# Fitting an antibody to PPT2

A helical tryptophan sits amid the antibody's binding site on the target, human lysosomal thioesterase PPT2. All structures and outcomes here are computed predictions, not measurements.

Target sequence: SYKPVIVVHGLFDSSYSFRHLLEYINETHPGTVVTVLDLFDGRESLRPLWEQVQGFREAVVPIMAKAPQGVHLICYSQGGLVCRALLSVMDDHNVDSFISLSSPQMGQYGDTDYLKWLFPTSMRSNLYRICYSPWGQEFSICNYWHDPHHDDLYLNASSFLALINGERDHPNATVWRKNFLRVGHLVLIGGPDDGVITPWQSSFFGFYDANETVLEMEEQLVYLRDSFGLKTLLARGAIVRCPMAGISHTAWHSNRTLYETCIEPWLS

Starting antibody: VH: QVQLVQSGAEVKKPGSSVKVSCKASGGTFSDYAISWVRQAPGQGLEYLGYIIPIFDTAKYNEKFKGRVTITADKSTSTAYMELSSLRSEDTAVYYCARGPGYSDFWEGYFDYWGQGTMVTVSS VL: DVVMTQSPLSLPVTLGQPASISCRSSQSLVYRDGNTYLYWFQQRPGQSPRRLIYKVSNRDSGVPDRFSGSGSGTDFTLKISRVEAEDVGVYYCMQGTHWPYTFGQGTKLEIK

The two are predicted to dock like this:
């Protein structure tokens, strides 16, 4: 029998978005119990990410308890950040594969389609003004907003991303690293044609320097310092990188080739 | 000159609802958070919640959860606060106030206030 | 919820004399970015509140220089160096660091 799969959705999203992914899993891994968590749907996905982590933690505990041999996580977009924090705060998680499906793991610095719809002019250079305040940090998109031109504000004001990355001192940093390292595999999925995650390399723990040149995972301070275990995981052979071109942000969970190539091999 | 103009006074019966409007002018409505605060007669100020129009989502004080709804209409530059299941203790002046926006330097909360809307709940 | 405690609650002052209002929070108001989101408001009789001071000590445009704010952590003070007749009203401190944001009880300033 196959390990249960838990699916965590992204910003402005709901469980319905994963109907094709569920079909693919059923075809290749019949009998697999798949739970798409129906929490923080739609506008509720703008709640602070720590609130979402707490709610998802409460939902996954009974699922993990019923599966002592382990579970898999498939976490889409913003959901990948929720899942990574979950793996850090749970000292008793039994996650084998953590599948991060086009998630802004090192942050976001781009105008998304829904921000462009709301505001016809670009606002990425100005969003730091609200995001790096207590007011803005009450909303999830600001919890992982990462303005490379105001890195000092990011490091000091971020209530979420700078903490889970170990970029700001936190008393739980050592415990969070230990907990995260209990994962069997970290599967990183994303690609250059995503159109929303900016830079798209954020899905692979890459990000902009101050000149907006992308530094890859191995060039990031958080990797070099092994702040939350990336260097250890890579050395262990536990990091799988699965880039794929030609897939837009809303299509990652409905592309069969992507599923067969990047997801299916990790659903033991 | 940013200006916040609220709807007029209302007299309501217990158990009904009231919806107060707050129209912004002299700035870009979607650039700012809009807060709602109330003041019962002879009492201090009490915070209800706020909305950031660019996220089209409000945050509520748990004291009022389930009874208060805060919305924004970007096309008319107007924020709304609706309070349901009214009680006599909801009698108060309701204020809207502006917070910082992404197009201005961060200067803190509540730099501009509406004139207030008296809501009286009596049987 | 962070409790904001003002002292005194009633403050009779002679014209031209200084006034001082204390505000204490039940928790530190220092946010992780190093800023302290503590505000002072004035409410003249029959009017809406008006912001005087933002982030502890920064005076708003158009606020007379006789108003000053100070303090750190949990203890804050609003001072008026020379009280004028137009200063009559109620003064509130407010914290914007911890949701839900909260106000002090108010200090009513009156001329003797």
């Amino acid at each position: 029998s196959y390990k249960p799969v838990i699916v965590v959705h992204g910003l402005f999203d709901s469980s319905y978005s994963f109907r094709h992914l569920l079909e693919y899993i059923n075809e290749t891994h019949p009998g697999t119990v798949v739970t798409v968590l129906d929490l923080f749907d739609g506008r509720e996905s703008l709640r602070p990410l720590w609130e979402q982590v707490q709610g998802f933690r409460e939902a996954v505990v009974p699922i993990m308890a019923k599966a002592p041999q382990g579970v898999h996580l498939i976490c889409y977009s913003q959901g990948g950040l929720v899942c990574r924090a979950l793996l850090s705060v749970m000292d008793d998680h039994n996650v084998d594969s953590f599948i991060s499906l086009s998630s802004p793991q090192m942050g976001q610095y781009g105008d998304t389609d829904y921000l462009k719809w709301l505001f016809p002019t670009s606002m990425r250079s100005n969003l730091y003004r609200i995001c790096y305040s207590p007011w803005g940090q009450e909303f999830s998109i600001c919890n992982y907003w990462h303005d490379p031109h105001h890195d000092d504000l990011y490091l000091n004001a971020s209530s979420f991303l700078a903490l889970i990355n170990g970029e700001r001192d936190h008393p739980n940093a050592t415990v969070w690293r230990k907990n995260f390292l209990r994962v069997g595999h970290l599967v990183l999925i994303g690609g250059p044609d995503d159109g929303v995650i900016t830079p798209w390399q954020s899905s692979f723990f890459g990000f902009y320097d101050a000149n907006e040149t992308v530094l890859e995972m191995e060039e990031q301070l958080v990797y070099l310092r092994d702040s939350f275990g990336l260097k250890t995981l890579l050395a262990r052979g536990a990091i799988v990188r699965c880039p794929m071109a030609g897939i837009s942000h809303t299509a990652w969970h409905s592309n069969r080739t992507l599923y067969e190539t990047c997801i299916e091999p990790w659903l033991s | 000159q940013v200006q916040l103009v609220q709807s007029g006074a209302e007299v309501k019966k217990p158990g009904s609802s009231v919806k107060v409007s707050c129209k912004a002018s002299g700035g870009t409505f979607s650039d700012y958070a809009i807060s709602w605060v109330r003041q019962a007669p002879g009492q201090g100020l009490e915070y209800l919640g706020y909305i950031i129009p660019i996220f089209d989502t409000a945050k509520y004080n748990e004291k009022f959860k389930g009874r208060v709804t805060i919305t924004a209409d970007k096309s008319t530059s107007t924020a709304y606060m609706e309070l349901s299941s009214l009680r006599s203790e909801d009698t108060a002046v309701y204020y809207c106030a502006r917070g910082p926006g992404y197009s201005d330097f961060w200067e803190g909360y509540f730099d501009y206030w509406g004139q207030g809307t008296m809501v009286t709940v009596s049987s | 919820d962070v409790v904001m405690t003002q002292s005194p609650l009633s403050l009779p002052v002679t014209l031209g004399q200084p006034a001082s209002i204390s505000c204490r929070s039940s928790q530190s108001l220092v946010y992780r970015d190093g800023n302290t989101y503590l505000y002072w408001f004035q409410q003249r009789p029959g009017q809406s509140p008006r912001r005087l001071i933002y982030k502890v000590s920064n005076r708003d445009s158009g606020v007379p220089d006789r108003f000053s704010g100070s303090g750190s952590g949990t203890d804050f003070t609003l001072k008026i160096s020379r009280v004028e007749a137009e200063d009559v009203g109620v003064y509130y401190c407010m914290q914007g660091t911890h949701w839900p944001y909260t106000f002090g009880q108010g200090t009513k300033l009156e001329i003797k």

Numbering is sequential along each chain. Mutations always belong to the antibody, and the residues they contact belong to PPT2. Each variant is compared with its parent, the best design so far.

## Variant 1

Q: Heavy-chain Asp56Gly removes a CDR-H2 salt bridge to target Arg43, while light-chain His98Arg changes a CDR-L3 residue without steady contacts. What happens?

A: The rank is about the same, and the parent stays. Heavy-chain Gly56 hydrogen-bonds to Arg43 through its backbone, perhaps offsetting the loss. The new arginine finds no steady partner.

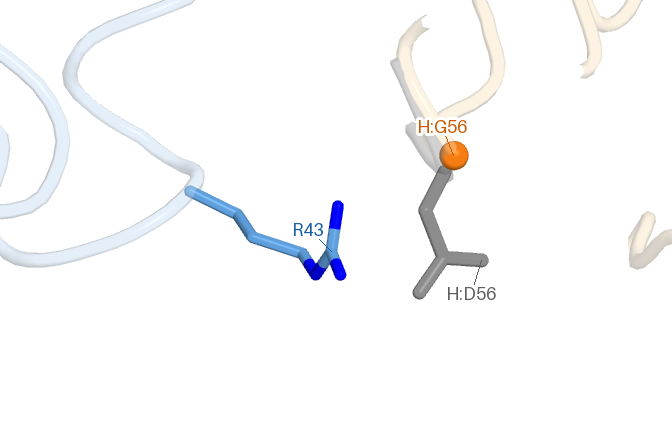
Heavy-chain Asp56Gly beside Arg43, with the old side chain gray, the new orange and target residues blue. Here and below, any dashes link polar atoms that lie close in one sampled model; a bond that most other predictions lack is treated as absent in the text.

## Variant 2

Q: Heavy-chain Ile54Met and Phe55Trp replace CDR-H2 residues touching Phe119 and the Phe139, Ile141 and Cys142 patch, respectively. Heavy-chain Gly99Tyr replaces a CDR-H3 glycine grazing Trp135. How do they fare?

A: Predicted binding is far weaker. No reliable pose emerges, so contacts cannot explain why, though the added bulk may crowd the site.

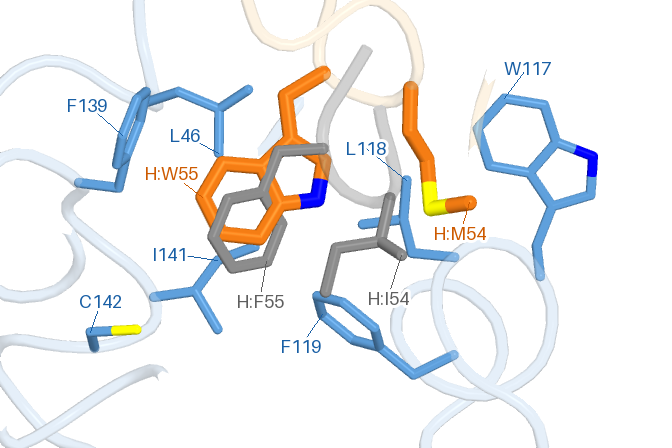
Heavy-chain Phe55Trp and Ile54Met near Phe119, Phe139, Ile141 and Cys142.

## Variant 3

Q: Heavy-chain Asp56Gly, opposite Arg43, joins heavy-chain Thr57Ile, where threonine touches Leu46 and Phe139. What follows?

A: The variant probably ranks lower and is dropped. Isoleucine keeps only Leu46, and the pose shifts. Heavy-chain Tyr102 loses Met123 and Arg129, and heavy-chain Lys59 stops packing against Glu138, which may explain the apparent decline.

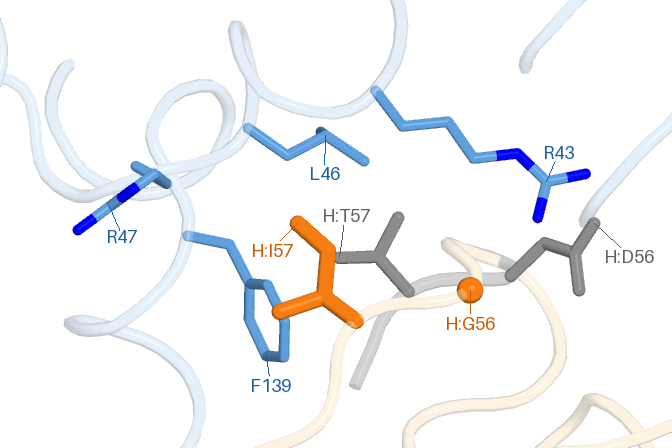
Heavy-chain Thr57Ile and Asp56Gly near Arg43, Leu46 and Phe139.

## Variant 4

Q: Heavy-chain Ser30Thr in CDR-H1 and Asp56Gly alter contacts with Phe119 and Arg43, respectively. Heavy-chain Tyr102Phe changes a CDR-H3 residue that touches Phe119, Met123 and Asn126 and bonds through its backbone to Arg129. What results?

A: Predicted binding is weaker. The first two positions lose steady contact, the phenylalanine only brushes Ile130, and light-chain Asp33 leaves Asn156 and Ala157. These losses plausibly outweigh heavy-chain Trp106 reaching Arg129, but no single mutation can be blamed.

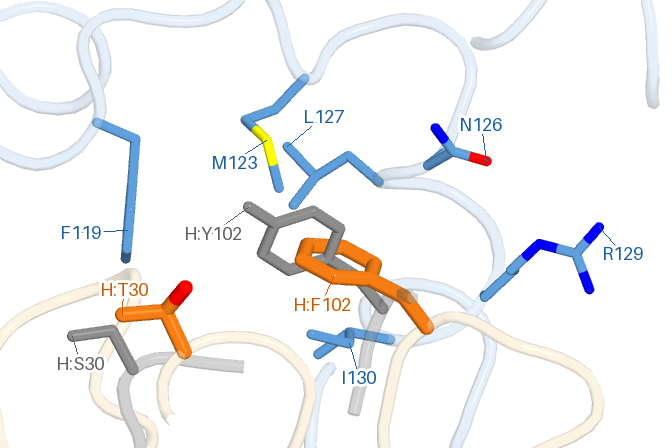
Heavy-chain Tyr102Phe and Ser30Thr near Phe119, Met123, Asn126 and Arg129.

## Variant 5

Q: Heavy-chain Asp56Gly, Thr57Ile and Tyr102Phe change residues whose partners include Arg43, Leu46 and Phe119, respectively. How does this combination rank?

A: It ranks far higher and becomes the parent. In a shifted pose, heavy-chain Gly56 skims Arg43 and Ile57 rests on Leu46. Heavy-chain Phe102 settles among Phe119, Ile130, Trp135 and Phe139, its backbone bonding to Ser122.

Only Tyr102Phe separates this from variant 3. Shedding the hydroxyl probably lets the ring enter a nonpolar pocket, though variant 4 suggests this depends on the accompanying mutations.

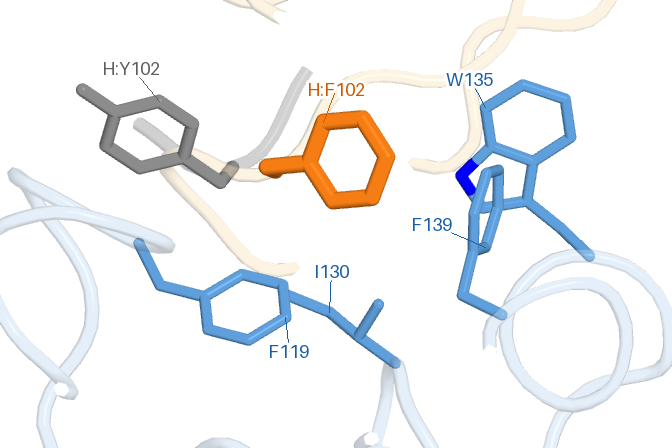
Heavy-chain Tyr102Phe among Phe119, Ile130, Trp135 and Phe139, with the old antibody overlaid on the new pose.

## Variant 6

Q: Heavy-chain Gly56Asp and Ile57Thr restore the original residues where glycine skims Arg43 and isoleucine meets Leu46. What is the effect?

A: Predicted binding is far weaker. The Arg43 salt bridge returns, but threonine hardly reaches Leu46. Heavy-chain Phe102 apparently needs the altered CDR-H2 to deliver its benefit.

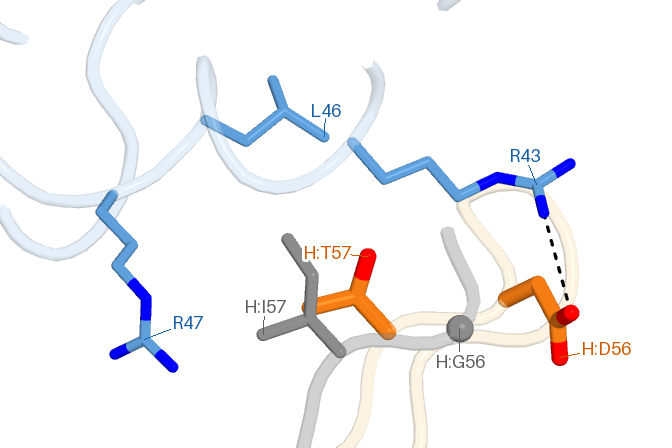
Heavy-chain Ile57Thr and Gly56Asp near Arg43, Leu46 and Arg47.

## Variant 7

Q: Heavy-chain Tyr50Trp enlarges a CDR-H2 ring against Trp135, and heavy-chain Ile54Met changes a residue whose backbone bonds to Arg43. Light-chain Arg59Leu alters a CDR-L2 position without steady contacts. Where does this rank?

A: It is roughly level, so the parent stays. Tryptophan keeps Trp135, methionine only grazes Arg43 and Trp117, and leucine remains unengaged. Contacts gained and lost elsewhere may cancel.

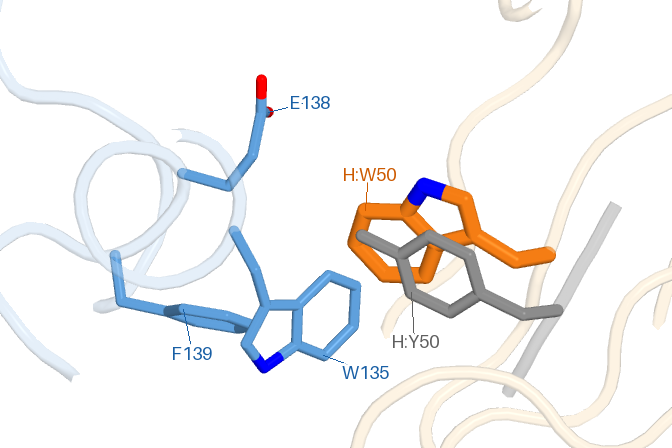
Heavy-chain Tyr50Trp beside Trp135, Glu138 and Phe139.

## Variant 8

Q: Heavy-chain Ile57Thr changes the partner of Leu46, and light-chain Lys55Glu reverses a CDR-L2 charge with no steady partner. What happens?

A: The variant ranks far lower. Threonine merely brushes Arg43 and Glu44, while heavy-chain Ala33 and Tyr50 lose Trp135. As in variant 6, a small polar side chain seems ill suited to Leu46, although the charge reversal could contribute.

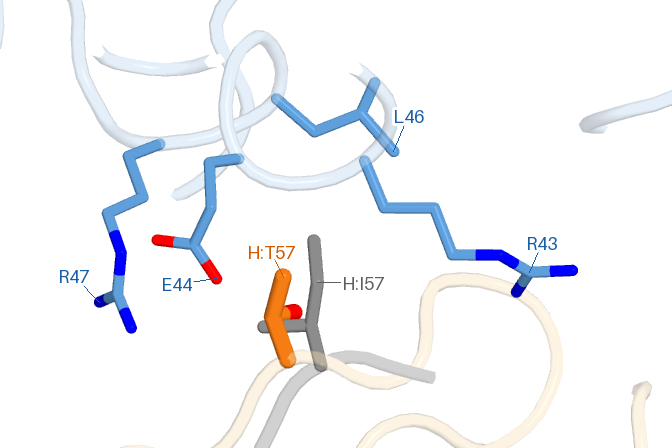
Heavy-chain Ile57Thr near Arg43, Glu44 and Leu46.

## Variant 9

Q: Heavy-chain Asp31Tyr changes a CDR-H1 residue grazing Pro120 and Thr121. It comes with heavy-chain Ile54Met, at the backbone bond to Arg43, and light-chain Gly96Ala, where CDR-L3 skims Pro134. What follows?

A: Predicted binding is stronger, and all three carry forward. Tyrosine lies against Pro120, methionine keeps the backbone bond, and alanine still skims Pro134. Aromatic rings pair well with proline, a plausible but unisolated cause.

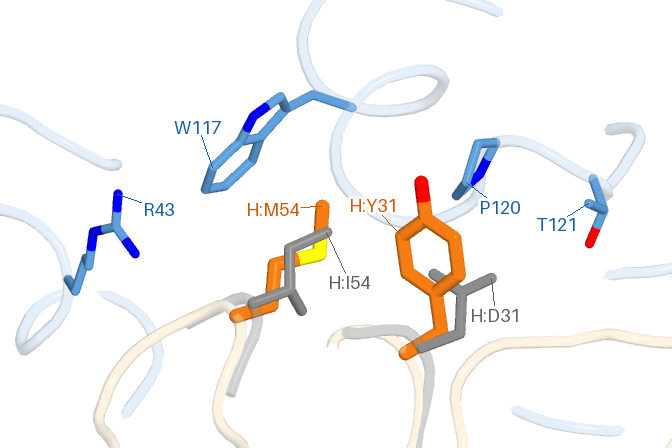
Heavy-chain Ile54Met and Asp31Tyr near Arg43, Trp117, Pro120 and Thr121.

## Variant 10

Q: How does this parent respond to heavy-chain Tyr50Trp, against Trp135, plus light-chain Arg59Leu, at a position without steady contacts?

A: Its rank hardly moves, and neither is kept. The larger ring spans Trp135 and Phe139, leucine stays unengaged, and heavy-chain Ile57, Lys59 and Trp106 gain contacts. Extra contacts evidently need not raise the rank.

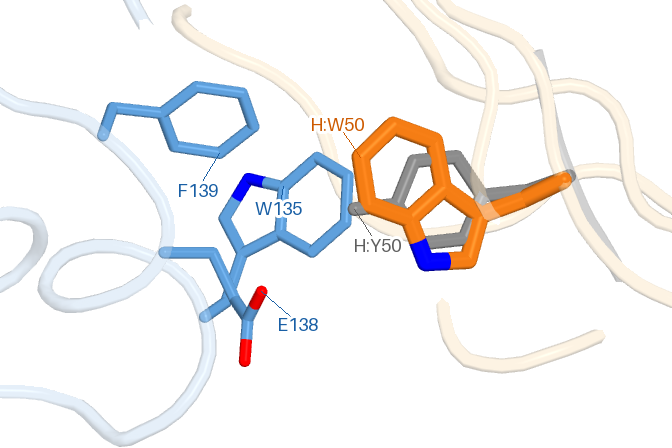
Heavy-chain Tyr50Trp with Trp135, Glu138 and Phe139.

## Variant 11

Q: Heavy-chain Lys59Arg swaps the CDR-H2 salt-bridge partner of Glu138, alongside light-chain Arg59Leu at its unengaged position. What results?

A: Predicted binding is essentially unchanged, and the parent stays. Arginine preserves the bridge, suggesting either positive side chain serves. Leucine adds no contact, and heavy-chain Met54 loses its bond to Arg43.

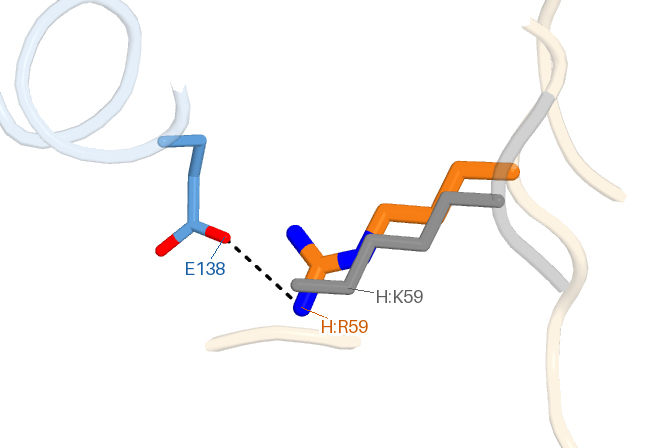
Heavy-chain Lys59Arg opposite Glu138.

## Variant 12

Q: Heavy-chain Tyr50Trp, against Trp135, now accompanies light-chain Gly34Ala, at a CDR-L1 position lacking steady contacts. How does the pair fare?

A: It ranks higher, and both are kept. Tryptophan again spans Trp135 and Phe139, and heavy-chain Trp106 reaches Trp135. Alanine has no steady partner but might stiffen its loop. Given the level results of variants 7 and 10, the tryptophan cannot take sole credit.

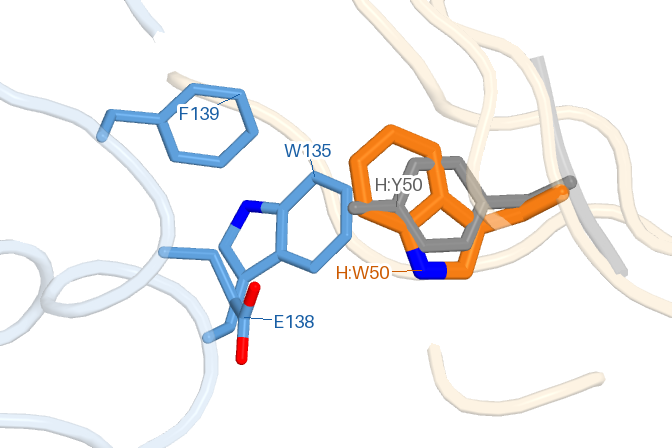
Heavy-chain Tyr50Trp near Trp135, Glu138 and Phe139.

## Variant 13

Q: Heavy-chain Trp106Asn removes a CDR-H3 ring lying on Ser133 and Trp135. What is the effect?

A: The rank is similar, and the parent stays. Asparagine makes no steady contact, but heavy-chain Ser103 and Phe105 reach Thr121 and Arg129, respectively, so the loop may compensate.

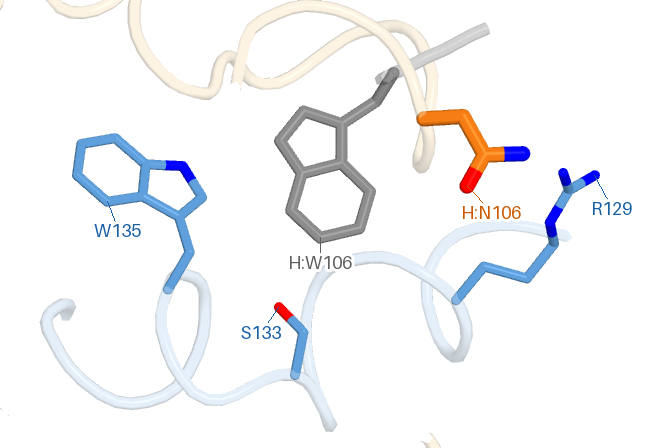
Heavy-chain Trp106Asn near Arg129, Ser133 and Trp135.

## Variant 14

Q: Heavy-chain Phe55Gly deletes a side chain touching Arg43, Leu46, Trp117 and Leu118. What happens?

A: Predicted binding is about the same, and the parent remains. Glycine only grazes Arg43 and Leu46, while heavy-chain Ile57 trades those partners for Glu44 and Arg47. This rearrangement may absorb the loss.

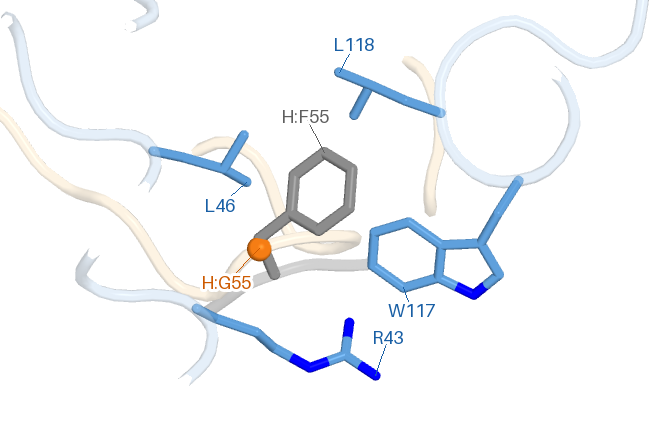
Heavy-chain Phe55Gly near Arg43, Leu46, Trp117 and Leu118.

## What PPT2 wants from a binder

The best design is variant 12, which ranks far higher than the start. It carries heavy-chain Asp31Tyr, Tyr50Trp, Ile54Met, Asp56Gly, Thr57Ile and Tyr102Phe, plus light-chain Gly34Ala and Gly96Ala.

Final antibody: VH: QVQLVQSGAEVKKPGSSVKVSCKASGGTFSYYAISWVRQAPGQGLEYLGWIIPMFGIAKYNEKFKGRVTITADKSTSTAYMELSSLRSEDTAVYYCARGPGFSDFWEGYFDYWGQGTMVTVSS VL: DVVMTQSPLSLPVTLGQPASISCRSSQSLVYRDANTYLYWFQQRPGQSPRRLIYKVSNRDSGVPDRFSGSGSGTDFTLKISRVEAEDVGVYYCMQATHWPYTFGQGTKLEIK

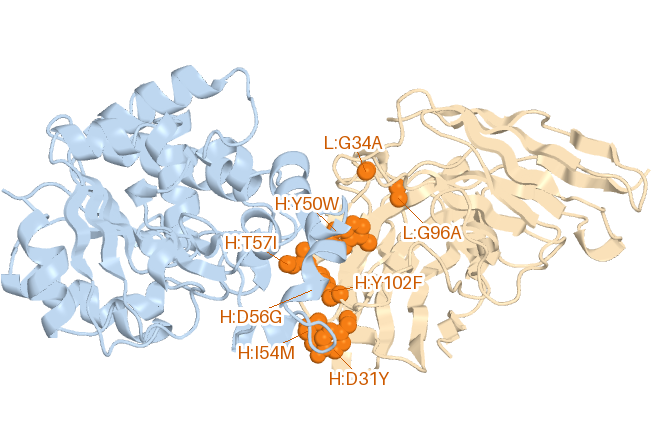
The final complex, with PPT2 pale blue, the antibody pale orange and changed side chains as orange spheres.

The predictions favor nonpolar packing around target Phe119, Trp135 and Phe139. The clearest preference is phenylalanine at heavy-chain 102, together with glycine at 56 and isoleucine at 57, near target Leu46. Heavy-chain Ala33, Ile52, Pro100 and an aromatic ring at 50 also surround Trp135.

With less certainty, they favor tyrosine at heavy-chain 31 against Pro120 and alanines at light-chain 34 and 96. Either lysine or arginine at heavy-chain 59 suits Glu138, while light-chain Tyr31 and Tyr37 cover Pro134. The rings at heavy-chain 55 and 106 appear individually dispensable.

The predictions argue against enlarging heavy-chain 54, 55 and 99 together, and against pairing heavy-chain Phe102 with Thr57, even with the Arg43 salt bridge restored.